# A nanobody against urease accessory protein UreE

The starting design is a nanobody (VHH) modelled against the urease accessory protein UreE from Pseudomonadaceae, with its CDR loops lying across a patch of target strands and neighbouring loops. Every structure and binding outcome described here comes from computation rather than experiment.

Target sequence: MLECHAWLEDESGPHDHVLELTYELRTRSRLRAKTVAGDEVGLFLPRGRVLAQGDRLQCLDGSVLMIAAAPEKLSRVVCDDTLKLARAAYHMGNRHVALEVHVTELRYQCDHVLDAMLVGFGLEVEQITAPFNPEKGAYHNHSYSVATPAAPLLRLAGHAHD

Starting nanobody: QVQLQESGGGLVQPGGSLRLSCAASGFTSDDDEMSWVRQAPGEGREWVSDIIWRFGIIYYADSVKGRFTIARDNVKNTLYLLMDSLKSDDTAVYYCARALNWDSDSEDDFYWGQGTQVTVSS

Predicted structure:
Amino acid sequence: MLECHAWLEDESGPHDHVLELTYELRTRSRLRAKTVAGDEVGLFLPRGRVLAQGDRLQCLDGSVLMIAAAPEKLSRVVCDDTLKLARAAYHMGNRHVALEVHVTELRYQCDHVLDAMLVGFGLEVEQITAPFNPEKGAYHNHSYSVATPAAPLLRLAGHAHD
Amino acid sequence: QVQLQESGGGLVQPGGSLRLSCAASGFTSDDDEMSWVRQAPGEGREWVSDIIWRFGIIYYADSVKGRFTIARDNVKNTLYLLMDSLKSDDTAVYYCARALNWDSDSEDDFYWGQGTQVTVSS
Repeated sequence: MLECHAWLEDESGPHDHVLELTYELRTRSRLRAKTVAGDEVGLFLPRGRVLAQGDRLQCLDGSVLMIAAAPEKLSRVVCDDTLKLARAAYHMGNRHVALEVHVTELRYQCDHVLDAMLVGFGLEVEQITAPFNPEKGAYHNHSYSVATPAAPLLRLAGHAHD
Repeated sequence: QVQLQESGGGLVQPGGSLRLSCAASGFTSDDDEMSWVRQAPGEGREWVSDIIWRFGIIYYADSVKGRFTIARDNVKNTLYLLMDSLKSDDTAVYYCARALNWDSDSEDDFYWGQGTQVTVSS
């Protein structure tokens, strides 16, 4: 099993493995999954940081795992009226909805209640399958970071693994 | 039935040291995660340190790194937190927490102790 434990802060570089994850799985700091090639992976990450498309993780074997946003079912709104779209985004934010924001478009995970609300604002809602990359929150980068693992085994005086 | 009992809290001056203990009962698992979690008055819970037994992986919050040490004695089934260079900001109730599988990411999947109070004041 690949054991990935730390973020690589380089913005670019090679990778040895790719792990495709939907948004909910990218919020996990502990995860058992399979790479696109079928290798088993364990994620053992610092709590509080969400995985994003293109993030690179250090594995214990020296390899690099890249995160890819897996396609998932989304609701999509397209609107050229800037004020209407901004108001929609405001109301979605008040409901603490994870929201992907573009110049003339909003995306969110499918939700019948949210769809009906936006239809009530005069917007058309479309169902799509696409990667989901929502806006980061204002406090997204708080650090519950990083005791870098030094070795796979830990001993305390008088303590044995077994 | 998993049960966790914390001890070793108390009142200490800034710069002092304490050792917290957590006696665990129930099934032993190589796949478990054990953690120390603290809650200061009026604050949410803060994950202080984790140990993932199967892989020997240890994490510390930045706020305690270099001052606190997590350790586990599998013979006694006891988790420790050795706290040095204590600050007033470390004042909190400290909880021991255990997930039987390390791939649990919900507080609902953890077993929790009752907590032990640590107070750092002059």

Numbering is sequential along each chain and follows no antibody scheme. Binder Ile52, Phe55, Ile57, Tyr59 and Trp102 gather around target Phe44. Beside them, binder Glu33 and Asp50 form salt bridges with target Arg30 and Arg47. In CDR3, Asp103 pairs with target Arg32, and Asp105 with target Arg28 and Arg47. This design is the first running best.

## 1. p.Gly56Asp

With p.Gly56Asp in place, the binder is predicted to match the running best. In CDR2, Gly56 grazes target Ala151, Pro152 and Leu153. The pose shifts, and aspartate skims target Pro149, Leu153 and Arg155 without forming a salt bridge. Glycine stays.

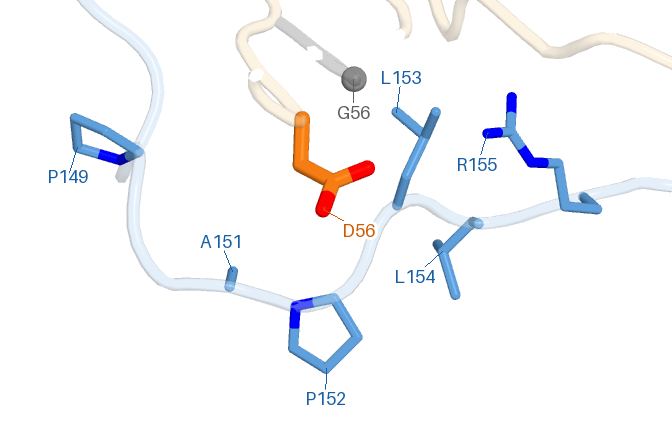
The p.Gly56Asp swap, with the old residue in gray, the new in orange, and target residues including Pro149, Leu153 and Arg155 in blue. Here and below, any dashes link polar atoms that lie close in one sampled model; the text counts only contacts that most of the models share.

## 2. p.Ile57Met + p.Ser104Thr

The predicted effect of p.Ile57Met + p.Ser104Thr on binding is neutral. In a shifted pose, CDR2 Met57 keeps the contact with target Phe44 and also reaches target Leu60. CDR3 Thr104 brushes target Arg30, as serine does, and now Arg28 too. The extra reach brings no net gain, and neither swap is kept.

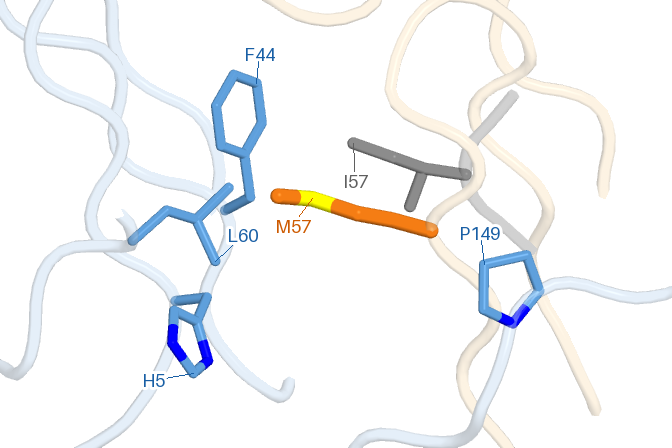
The p.Ile57Met swap with target His5, Phe44, Leu60 and Pro149.

## 3. p.Trp102Thr

Modelled binding strength for the p.Trp102Thr variant seems lower than for the running best. The CDR3 tryptophan spreads over target Met1, Leu31, Arg32, Gly42 and Phe44. With threonine, no reliable binding arrangement emerges, plausibly because this small polar side chain cannot replace a broad ring face. Tryptophan stays.

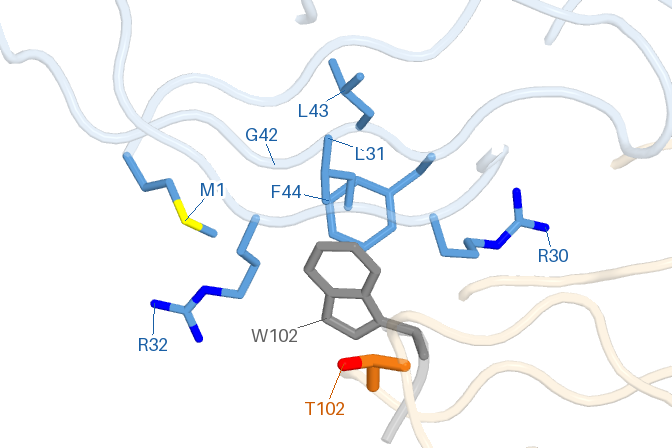
The p.Trp102Thr swap with target Met1, Leu31, Arg32, Gly42 and Phe44.

## 4. p.Trp53Val

With p.Trp53Val in place, the binder is expected to match the running best. CDR2 Trp53 has no lasting partner on the target, and valine only grazes target Leu153 as the pose moves. The large ring appears dispensable, but the swap is not adopted.

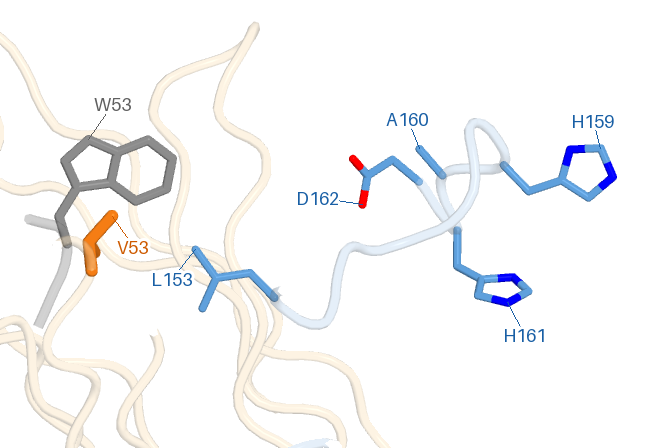
The p.Trp53Val swap with target Leu153 and His159 through Asp162.

## 5. p.Gly56Ala + p.Trp102Gln

The computed effect of p.Gly56Ala + p.Trp102Gln on binding is negative. The binder can no longer be placed with confidence. Since Gly56 makes only glancing contacts, replacing the well-packed indole with a polar amide is the likelier cause, though this variant cannot separate the swaps. Both are dropped.

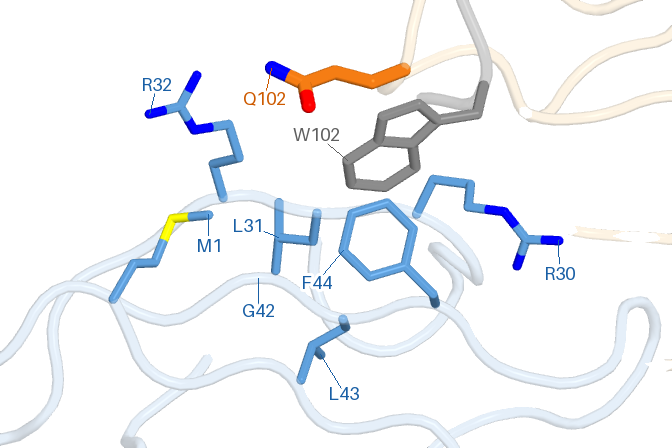
The p.Trp102Gln swap with target Met1, Arg32, Gly42 and Phe44.

## 6. p.Ile58Val

Predicted binding strength for the p.Ile58Val variant seems level with the running best. CDR2 Ile58 skims target Pro149 and Leu154, while the shorter valine skims target Thr148 and Pro149. The pose shifts and binder Arg19 gains a salt bridge to target Asp162, without overall benefit. Isoleucine stays.

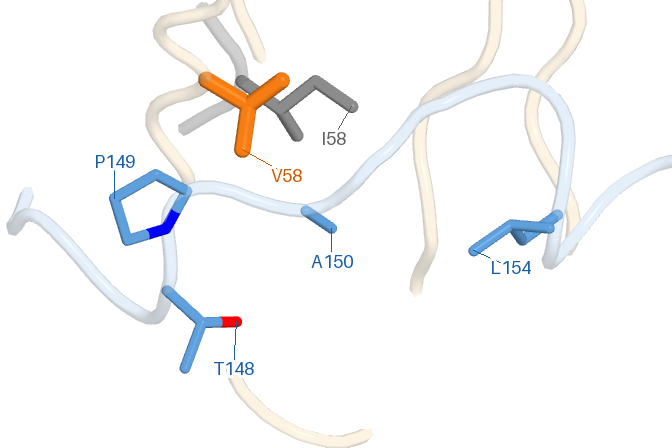
The p.Ile58Val swap with target Thr148, Pro149, Ala150 and Leu154.

## 7. p.Asp105Glu

With p.Asp105Glu in place, the modelled binder matches the running best. CDR3 Asp105 forms salt bridges to target Arg28 and Arg47 and a hydrogen bond to the backbone of target Ser29. The longer glutamate, in a shifted pose, retains only packing against target Arg28. The contacts do not explain why this loss is tolerated. Aspartate stays.

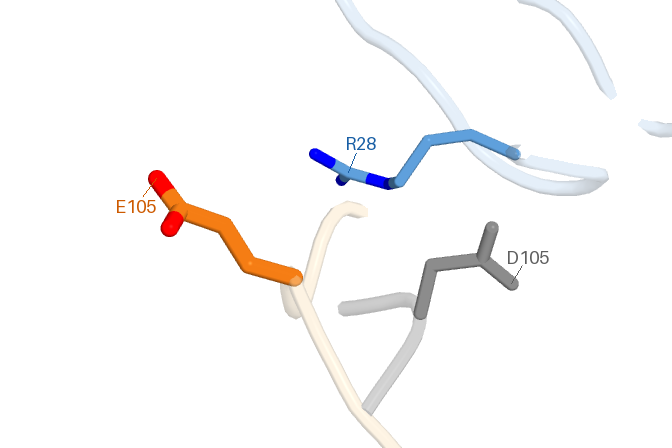
The p.Asp105Glu swap with target Arg28, the old binder laid onto the new pose.

## 8. p.Trp102Tyr

The predicted effect of p.Trp102Tyr on binding is negative. Tryptophan's packing around target Gly42 and Phe44 gives way to an uncertain pose. An aromatic ring alone is apparently no guarantee here, and tyrosine's hydroxyl may suit the patch poorly. The swap is dropped.

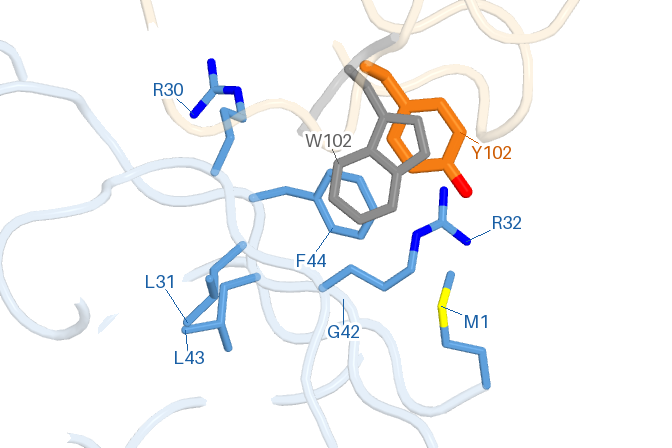
The p.Trp102Tyr variant laid onto the earlier pose, with target Met1, Arg32, Gly42 and Phe44.

## 9. p.Ile58Trp

Computed binding strength for the p.Ile58Trp variant seems level with the running best. The pose moves, and isoleucine's faint contacts with target Pro149 and Leu154 have no steady replacement. With both smaller and larger side chains tolerated, this position looks peripheral. Isoleucine again stays.

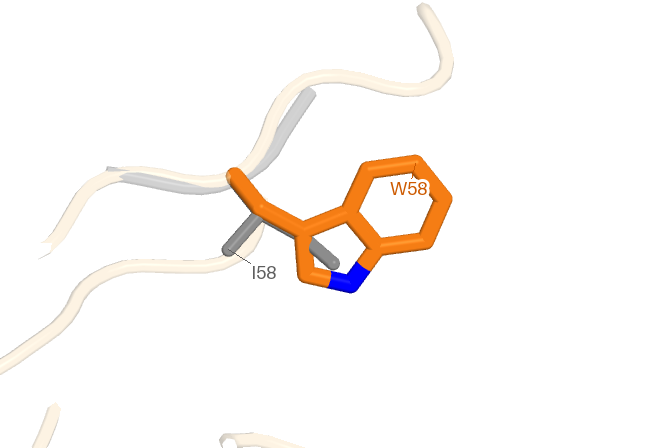
The p.Ile58Trp swap, the old binder laid onto the new pose, with no target residue near enough to draw.

## 10. p.Glu33Trp + p.Trp102Met

With p.Glu33Trp + p.Trp102Met in place, the binder is predicted to underperform the running best. No dependable pose results. One swap removes the CDR1 charge that pairs with target Arg30 and Arg47, and the other removes the indole lying against target Phe44. Either loss could be responsible, and neither swap is kept.

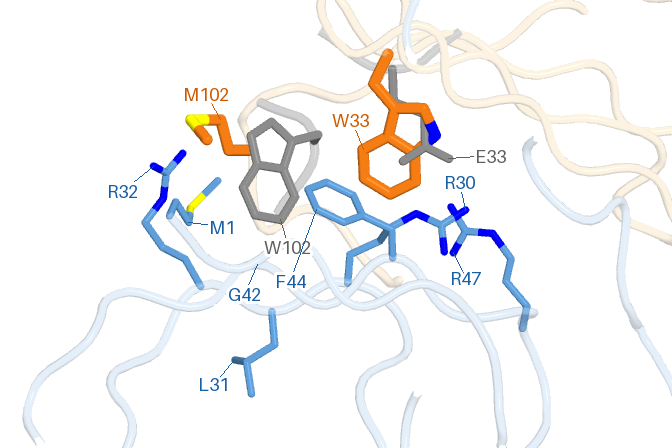
The p.Glu33Trp + p.Trp102Met variant laid onto the earlier pose, with target Arg30, Arg32, Phe44 and Arg47.

## 11. p.Asp32Tyr

The modelled effect of p.Asp32Tyr on binding is positive. Neither residue at this CDR1 position holds a steady contact with the target, so the benefit is probably indirect. As the pose shifts, binder Phe55 reaches target Leu60, binder Asp105 gains a backbone hydrogen bond with target Arg47, and binder Ile57 leaves target Phe44. This variant becomes the running best.

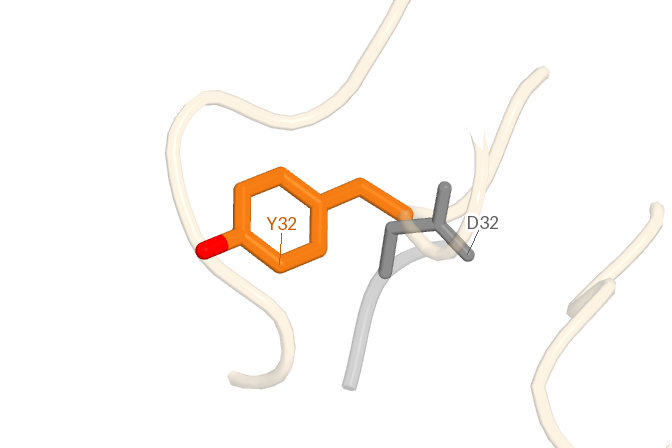
The p.Asp32Tyr swap, with no target residue near enough to draw.

## 12. p.Trp53Ile + p.Phe55Leu

Predicted binding strength for the p.Trp53Ile + p.Phe55Leu variant seems higher than for the running best. CDR2 position 53 lacks a steady partner before and after. Phe55 rests against target Glu3, Phe44 and Leu60, whereas leucine, in a shifted pose, retains only target Phe44. Smaller hydrophobic side chains may let the loop settle better, but neither swap can be credited alone. Both are carried forward.

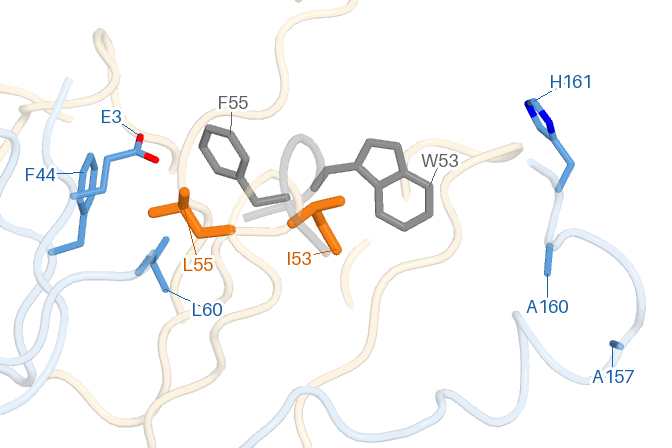
The p.Trp53Ile + p.Phe55Leu swaps with target Glu3, Phe44 and Leu60.

## 13. p.Ile57Leu

With p.Ile57Leu in place, the binder is predicted to outperform the running best. Both isomers lie against target His5, so the contacts alone do not explain the gain. Moving the branch away from the CDR2 backbone may ease the fit. Leucine is carried forward.

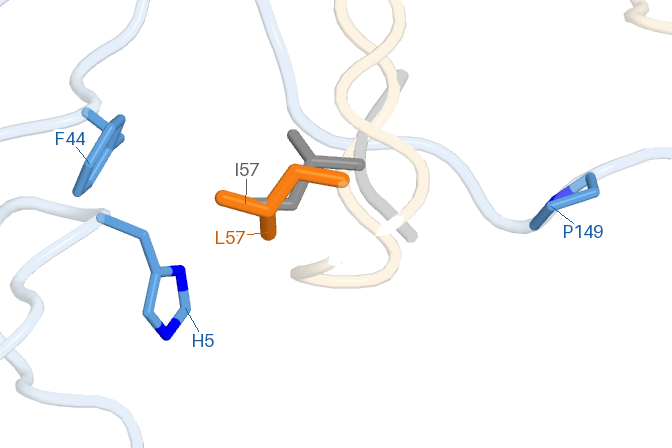
The p.Ile57Leu swap with target His5, Phe44 and Pro149.

## 14. p.Asp103Trp

The computed effect of p.Asp103Trp on binding is neutral. In the running best, CDR3 Asp103 rests against target Arg32 and makes a backbone hydrogen bond with target Arg28. Tryptophan preserves both and adds target Leu31, suggesting that the charge is not essential here. Aspartate stays.

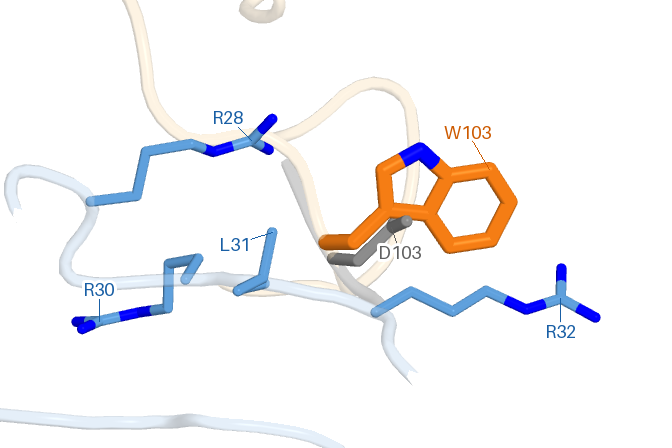
The p.Asp103Trp swap with target Arg28, Arg30, Leu31 and Arg32.

## 15. p.Ile52Asn

Expected binding strength for the p.Ile52Asn variant seems lower than for the running best. CDR2 Ile52 presses against target Phe44, which asparagine scarcely reaches. A polar amide is probably a poor partner for that ring, and a new contact between binder Leu55 and target Glu3 does not compensate. Isoleucine stays.

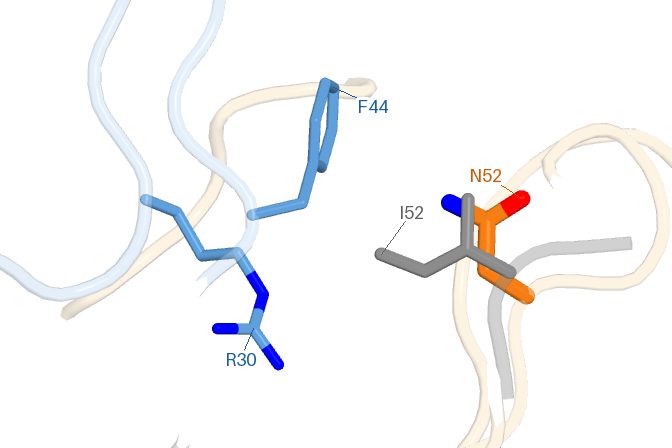
The p.Ile52Asn swap with target Arg30 and Phe44.

## 16. p.Trp102Phe

With p.Trp102Phe in place, the binder is predicted to match the running best. Tryptophan covers target Met1, Arg32, Gly42 and Phe44, while phenylalanine only brushes target Arg32 and Phe44. The shifted pose may compensate, as binder Leu55 meets target Glu3 and binder Asp103 meets target Leu31. A nonpolar ring may suffice, although the binder has changed since tyrosine was tried, so the comparison is imperfect. Tryptophan stays.

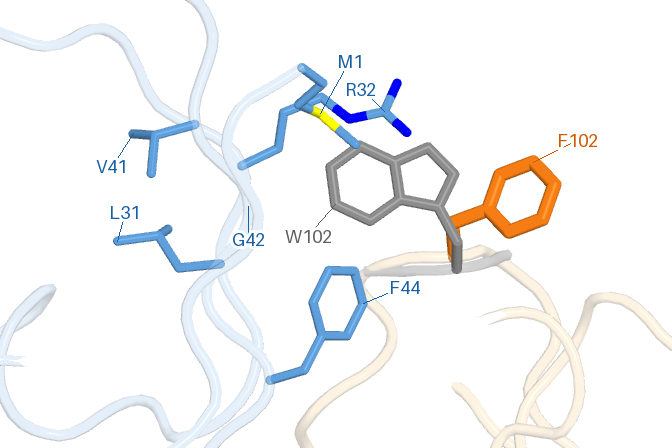
The p.Trp102Phe swap with target Met1, Leu31, Arg32, Gly42 and Phe44.

## What UreE wants from a binder

The best design overall carries p.Asp32Tyr + p.Trp53Ile + p.Phe55Leu + p.Ile57Leu. Its predicted binding is far better than that of the start, and its interface is modelled with confidence.

Final nanobody: QVQLQESGGGLVQPGGSLRLSCAASGFTSDDYEMSWVRQAPGEGREWVSDIIIRLGLIYYADSVKGRFTIARDNVKNTLYLLMDSLKSDDTAVYYCARALNWDSDSEDDFYWGQGTQVTVSS

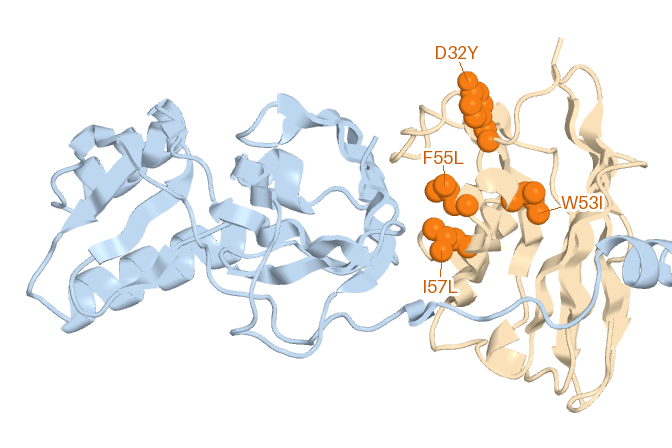
The whole final complex, with the target in pale blue, the binder in pale orange and side chains that differ from the start as orange spheres.

The predictions favor nonpolar cover around target Phe44, supplied by binder Ile52, Leu55 and Trp102, with Leu57 against target His5. Binder Tyr59 also lies on target Phe44 and hydrogen-bonds to the target backbone there and at His5. Alongside, the best model retains acidic binder Glu33 and Asp50 opposite target Arg30 and Arg47, pairs binder Arg54 with target Glu3, and sets the framework against target Ser143 through Ser145. No variant isolates these charge pairs, the framework or Tyr59.

Away from direct contact, the predictions favor tyrosine at binder position 32, while Ile53 is supported only together with Leu55. The swaps tried at binder positions 56, 58 and 103 through 105 bring no predicted gain. The changes to avoid are a polar residue such as asparagine at binder position 52 and a small or polar replacement for Trp102, where only phenylalanine is predicted to hold level.